Engineer: An isoleucine on a strand, just past an aspartate-glycine-aspartate stretch, marks our site on the target, an SH3 domain-containing protein from Streblomastix strix. The binder is a nanobody.

Target: MSISSEYFEAIADYRGVKGDANYIAVMKGDVVRLIKKDKEWLTVQKDGDIGKVPKGILIQKENKISSEDIIGYN

Starting binder: EVQLVESGGGLVQPGGSLTLSCAASGFTVSSFAMAWYRQAPGKKRELVAAILGGDSTVYMDSVKGRFTISRDNAKNSVYLQMNSLRAEDTAVYYCARSSYGEYGRSSWGQGTLVTVSS

Here is the predicted structure of the unmutated complex.
Amino acid sequence: MSISSEYFEAIADYRGVKGDANYIAVMKGDVVRLIKKDKEWLTVQKDGDIGKVPKGILIQKENKISSEDIIGYN
Amino acid sequence: EVQLVESGGGLVQPGGSLTLSCAASGFTVSSFAMAWYRQAPGKKRELVAAILGGDSTVYMDSVKGRFTISRDNAKNSVYLQMNSLRAEDTAVYYCARSSYGEYGRSSWGQGTLVTVSS
Repeated sequence: MSISSEYFEAIADYRGVKGDANYIAVMKGDVVRLIKKDKEWLTVQKDGDIGKVPKGILIQKENKISSEDIIGYN
Repeated sequence: EVQLVESGGGLVQPGGSLTLSCAASGFTVSSFAMAWYRQAPGKKRELVAAILGGDSTVYMDSVKGRFTISRDNAKNSVYLQMNSLRAEDTAVYYCARSSYGEYGRSSWGQGTLVTVSS
């Protein structure tokens, strides 16, 4: 499994689960790197922390190149 | 009281192999996501490999197929087997324990230097 180049932003706080290190905390506005997708969870990296955060509070960061910038080049 | 001690770094020729070890105390390695990071001179520290709950593993693209992260719960230790080493693998390698929620902070070792050179 490869570490992804996809990034997500938290749209709400999540505090993790006390006593369960599989889950990490994020704050609204945090940018995290995707490690692994599961049905209800993303495993993400934030600094030195790696763990699960609910999918429902993460939105994918847009990194598209505008089609205007591409068209006309051959 | 949480301590992580890396060892096994050294000078190795391209194509060679090294095994890094991370001895942990003050916590149980199987209860945390554990990772190896590296930092080359003038570069930011980057995630190399991680071993998650359930022993699933992830690797950066440039080391996939060459490096293997593992842990030995009986020795409370984490390992990084590095094969087919290249000059760009030269860095200080750090073992890290992820924090969990707001109740802890990430813990890091002192680092072990790996130099890949002819």

Analyst: All structures and effects come from computation, not experiment. Numbering runs sequentially along each chain, without an antibody scheme. Each trial mutates the best binder so far, the template, and is compared with it.

Engineer: True or false: T to L at position 57 with S to H at position 106 boosts affinity.

Analyst: False; predicted affinity goes down. Neither the start nor this CDR2 and CDR3 variant docks convincingly, so contacts cannot explain it.

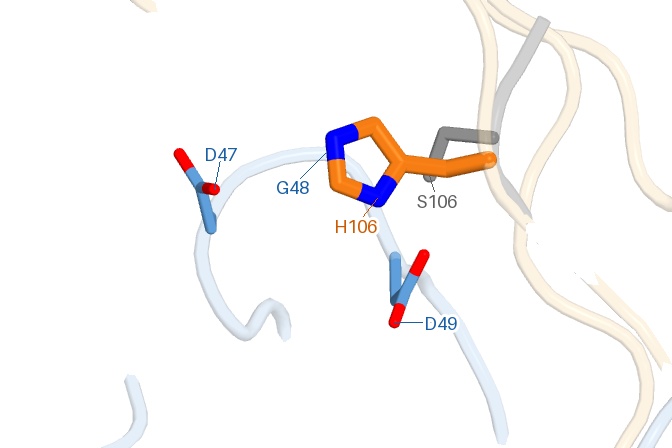
S to H at position 106 near target D47, G48 and D49, with the old side chain gray, the new orange and target residues blue. Here and below, any dashes link polar atoms that lie close in one sampled model; only those that persist from model to model count as bonds in the text.

Engineer: Which way does binding move with G to I at position 53 and S to P at position 106?

Analyst: Sharply upward in the prediction, making this the template. A defined pose appears, with binder I53 against target A21 and N22, and binder P106 against target G48 and D49. Added nonpolar surface and stiffer loops may both help, but their shares cannot be separated.

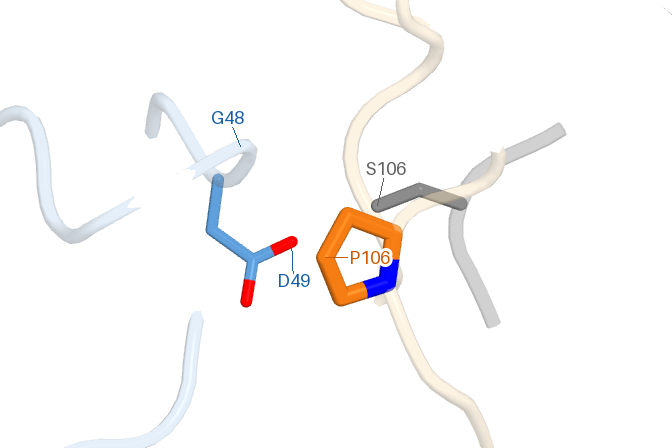
S to P at position 106, with target G48 and D49.

Engineer: Does T to K at position 57 make it bind less or more avidly?

Analyst: About equally avidly, as modelled, so the template stays. Either side chain only grazes target M1, apparently leaving the new charge little to do.

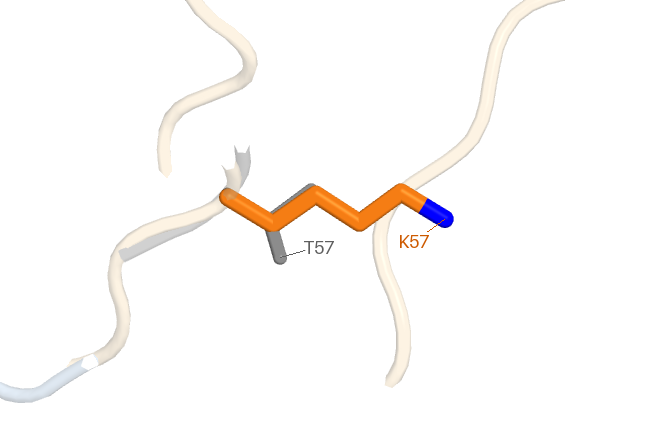
T to K at position 57, with no target residue close enough to draw.

Engineer: If we introduce I to T at position 53, should we expect improvement?

Analyst: No, expect a decline. Threonine still touches target N22 and adds a hydrogen bond to it, but loses target A21. The polar bond seems a poor trade for that nonpolar contact.

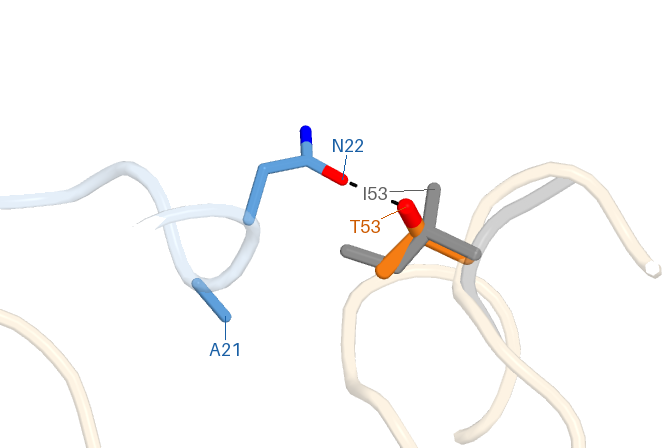
I to T at position 53, with target A21 and N22.

Engineer: Do V to Y at position 58, S to G at position 99 and E to Y at position 102 make a better binder?

Analyst: Yes, in the prediction, and all three enter the template. Binder Y58 keeps target I35 but leaves M1 and I3. Binder G99 trades hydrogen bonds with target D49 for a backbone bond with G48. Binder Y102 rests on target A25, giving up a salt bridge and backbone bond with R15. Binder L52 also gains target I35, K36 and T43. No single mutation can take the credit.

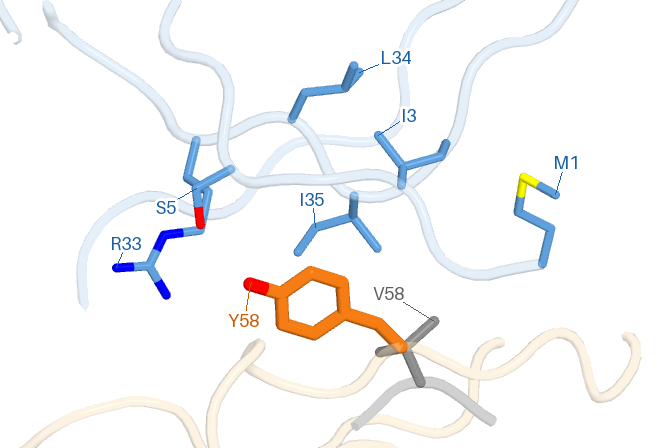
V to Y at position 58, with target M1, I3 and I35.

Engineer: True or false: D to G at position 55 boosts affinity.

Analyst: True, predicted affinity rises, and this becomes the template. Neither residue holds onto the target, so glycine may act by letting CDR2 resettle. Binder L47 gains target I3 and binder Y58 gains target M1 and K36, while binder L52 and S56 lose contacts.

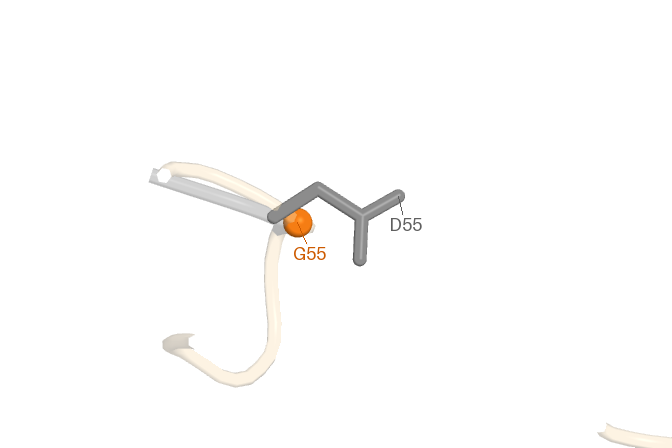
D to G at position 55, with no target residue close enough to draw.

Engineer: Which way does binding move with A to L at position 33?

Analyst: Steeply downward, as computed. Binder A33 in CDR1 sits against target I50, the strand isoleucine, and with leucine no reliable pose remains. There is probably room for little more than a methyl group.

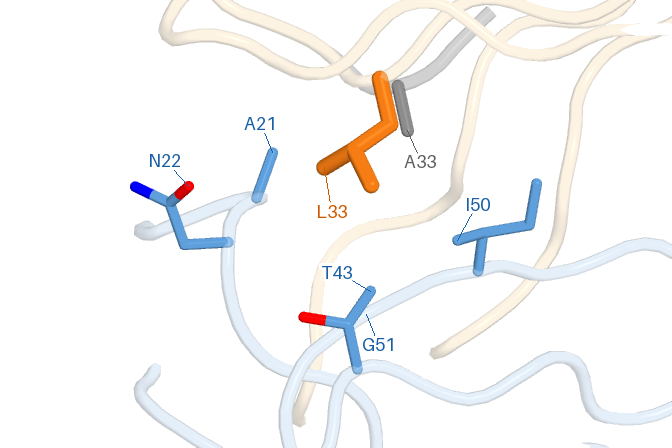
A to L at position 33, with target A21, N22 and I50.

Engineer: With Y to F at positions 100 and 103, does it bind less or more avidly?

Analyst: Less avidly, by prediction. Binder F100 keeps target A21, but binder F103 loses the tyrosine's hold on target V17 and K18. That suggests the hydroxyl at 103 matters, though this trial does not isolate it.

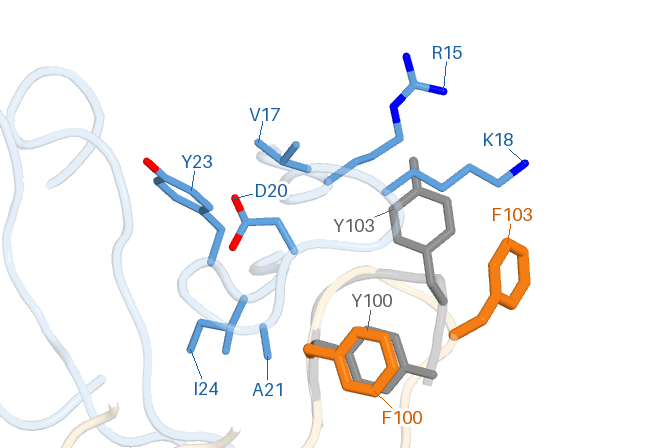
Y to F at positions 100 and 103, with target V17, K18 and A21.

Engineer: Should we expect improvement from A to R at position 33, Y to I at position 58 and Y to D at position 102?

Analyst: No, expect a large decline. In the template, these positions respectively meet target I50, the M1, I35 and K36 patch, and the R15 backbone. The variant has no dependable placement. Arginine may crowd I50, as leucine seems to, but the other mutations could contribute.

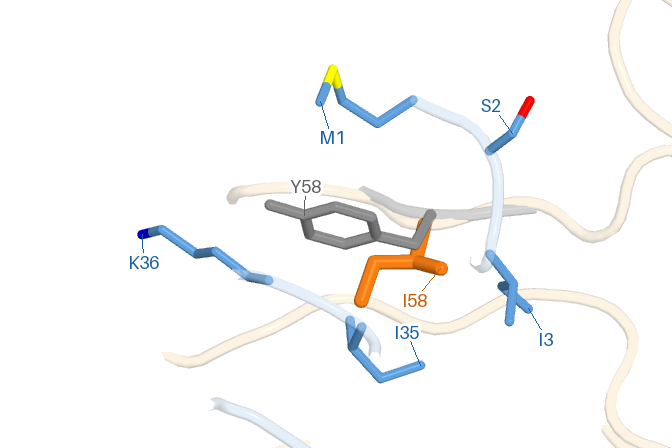
Y to I at position 58, overlaid on the template's pose, with target M1, I35 and K36.

Engineer: Do Y to D at position 58, Y to L at position 103 and P to I at position 106 make a better binder?

Analyst: No, a far worse one is predicted, with no settled pose. Binder Y58, Y103 and P106 all lean on the target through ring-bearing residues. Losing those shapes, or putting a charge beside target M1 and I35, could be responsible.

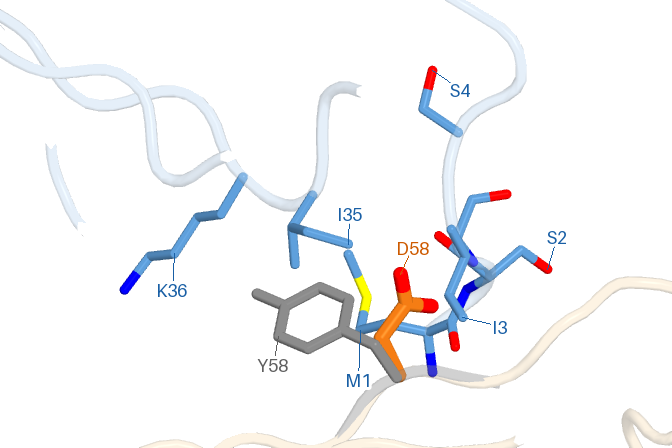
Y to D at position 58, overlaid on the template's pose, with target M1, I35 and K36.

Engineer: True or false: F to N at position 32, Y to R at position 58 and G to Y at position 101 boost affinity.

Analyst: False; predicted affinity falls sharply, and docking becomes uncertain. In the template, binder F32 covers target A21 and binder G101 pairs backbones with target Y23. Polar replacements at 32 and 58 may weaken packing, while bulk at 101 may obstruct that close backbone approach.

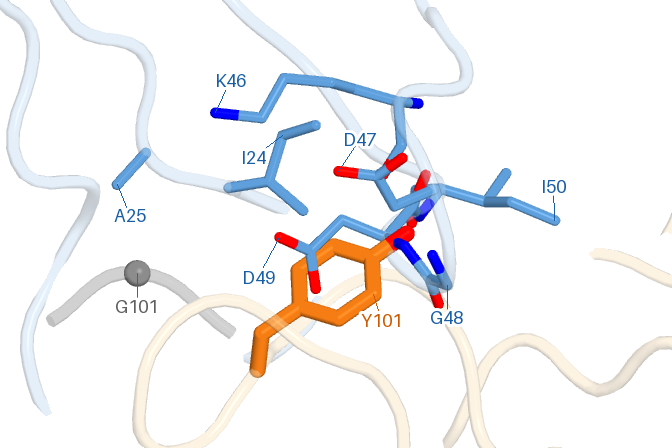
G to Y at position 101, overlaid on the template's pose, with target I24, A25 and D49.

Engineer: Which way does binding move with Y to S at position 102?

Analyst: Far downward, as modelled. Binder Y102 has a backbone hydrogen bond with target R15 in the current template, whereas serine merely brushes target R15 and A25. Binder L47 also loses target I3 and I50. Serine has the same backbone atoms, so the ring probably helps position the loop.

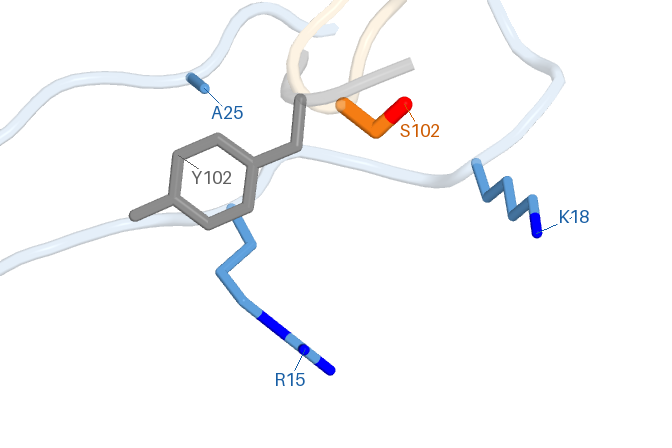
Y to S at position 102, with target R15, K18 and A25.

Engineer: With L to K at position 52, I to W at position 53 and S to A at position 98, is binding less or more avid?

Analyst: Much less avid, by prediction, with no credible pose. Binder L52 only skims target T43 and I50, but lysine brings a charge there. Tryptophan may overfill the space by target A21 and N22, and alanine lacks the hydroxyl that binder S98 offers the target's I50 backbone.

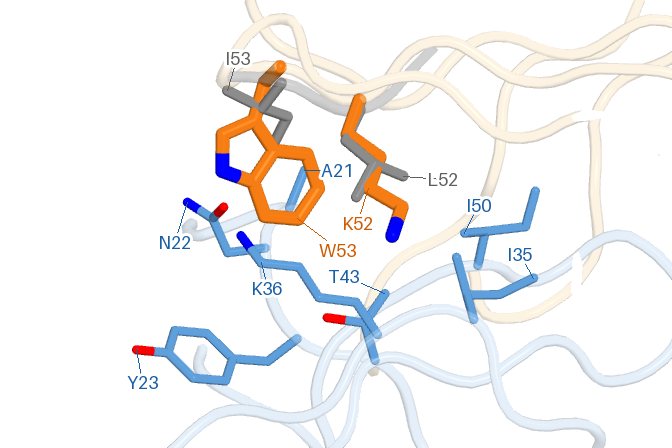
I to W at position 53 and L to K at position 52, overlaid on the template's pose, with target A21, N22, T43 and I50.

Engineer: If we introduce A to I at position 35 and Y to I at position 58, should we expect improvement?

Analyst: No, expect a steep decline. Binder I35 presses on target I50, which alanine hardly reaches, and binder I58 trades target K36 for I3. Meanwhile, binder A33 loses its packing on target I50, and binder S98 its hydrogen bond there. The new bulk may displace more useful contacts.

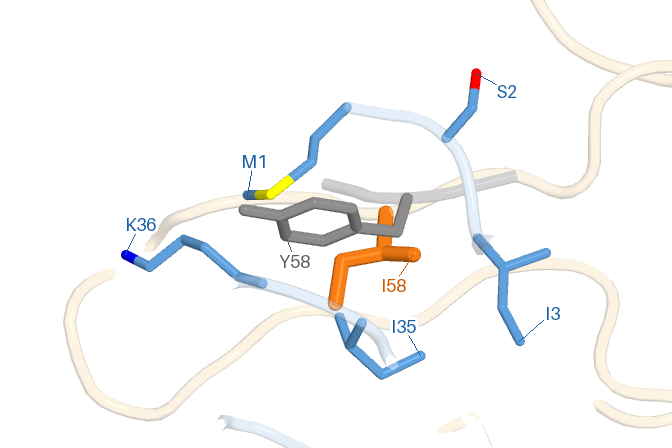
Y to I at position 58, with target M1, I3, I35 and K36.

Engineer: Does Y to R at position 103 make a better binder?

Analyst: No, a worse one is predicted. Arginine loses target V17 and K18 without finding a lasting partner, and the pose shifts. Repulsion from K18 is possible, but neutral phenylalanine loses those contacts too, suggesting that tyrosine's ring and hydroxyl work together.

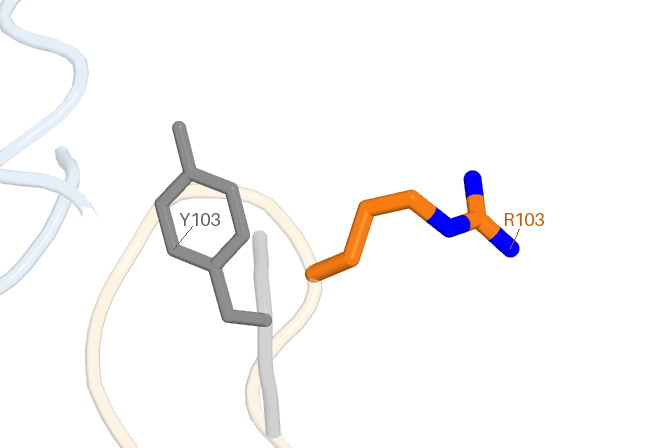
Y to R at position 103, with the template overlaid on the new pose and no target residue close enough to draw.

Engineer: True or false: Y to W at position 58, S to N at position 98 and G to Y at position 99 boost affinity.

Analyst: False; computed affinity drops heavily, and no clear pose survives. Binder S98 and G99 hydrogen-bond to target I50 and D49, respectively, in the template. Larger residues may not fit against that strand, though the tryptophan could also hurt.

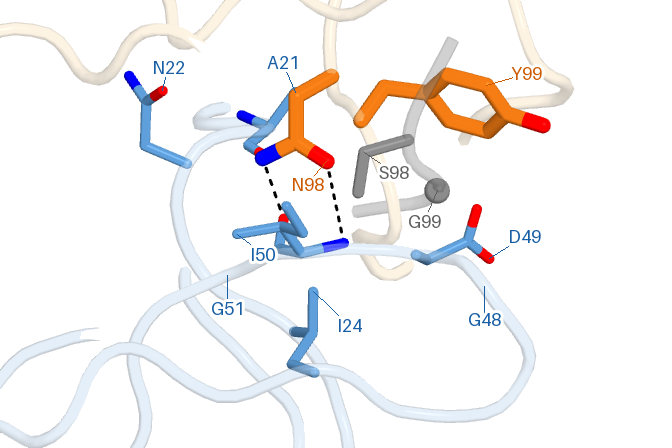
S to N at position 98 and G to Y at position 99, with target G48, D49 and I50.

Engineer: Which way does binding move with F to L at position 32 and A to V at position 33?

Analyst: Strongly downward, in the prediction. CDR1's fit against target A21 and I50 gives way to uncertain docking. This agrees with tight space at binder position 33, although losing the neighboring ring may also count.

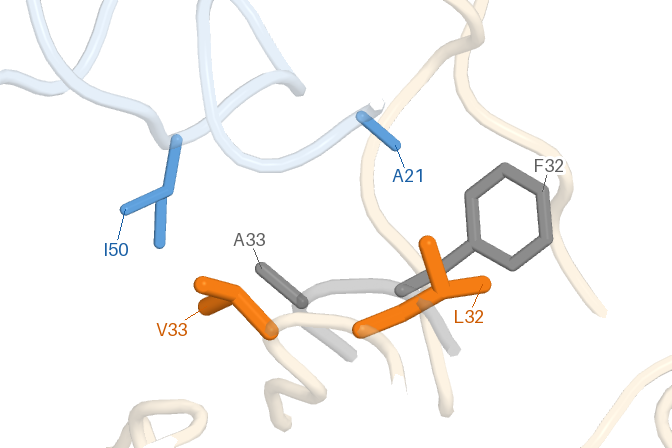
F to L at position 32 and A to V at position 33, with target A21 and I50.

Engineer: Does I to L at position 53 make it bind less or more avidly?

Analyst: Less avidly, as modelled, despite new CDR3 contacts. Leucine keeps target A21 but loses N22, the reverse of threonine. Isoleucine's shape apparently lets it reach both.

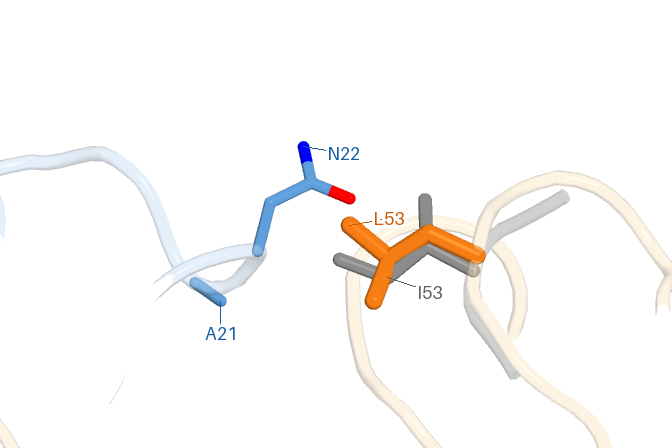
I to L at position 53, with target A21 and N22.

Engineer: Should we expect improvement from L to D at position 52, S to L at position 98 and G to P at position 101?

Analyst: No, expect a large decline, with no trustworthy pose. Leucine cannot make serine's side-chain bond to target I50, proline may disrupt backbone pairing with target Y23, and aspartate brings charge near I50. Any of these could contribute.

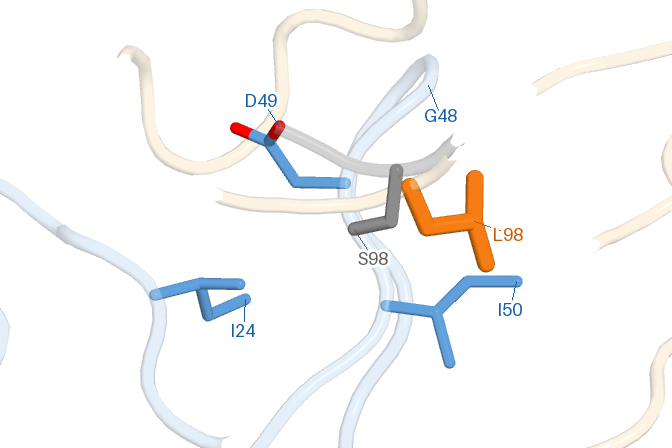
S to L at position 98, overlaid on the template's pose, with target I24, D49 and I50.

Engineer: Which design comes out best?

Analyst: The template from the sixth trial, carrying I53, G55, Y58, G99, Y102 and P106. It is predicted to bind far better than the start, with moderate confidence in its interface.

Final binder: EVQLVESGGGLVQPGGSLTLSCAASGFTVSSFAMAWYRQAPGKKRELVAAILIGGSTYYMDSVKGRFTISRDNAKNSVYLQMNSLRAEDTAVYYCARSGYGYYGRPSWGQGTLVTVSS

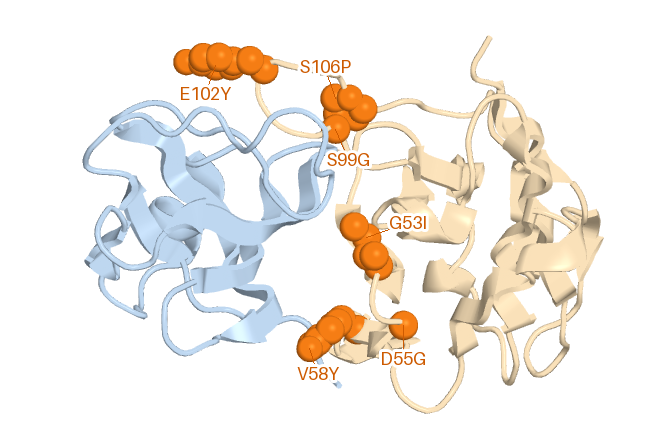
The final complex, with the target pale blue, the binder pale orange and side chains that differ from the start as orange spheres.

Engineer: What does this target want from a binder?

Analyst: The predictions favor small residues around target D49 and I50: binder A33 for packing, and S98 and G99 for hydrogen bonds, with P106 alongside. They favor isoleucine at binder position 53 to span target A21 and N22, and glycine at 55. In CDR3, binder G101 and Y102 pair backbones with target Y23 and R15, while binder Y103 covers target V17 and K18.

Binder F32 and Y100 rest on target A21, and binder Y58 on target M1, I35 and K36, though none of these is mutated alone. The framework joins in too, notably binder L47 against target I3, Q45 and I50.

The predictions argue against bulk near target I50, threonine or leucine at binder position 53, and replacing the binder's tyrosines at 102 and 103.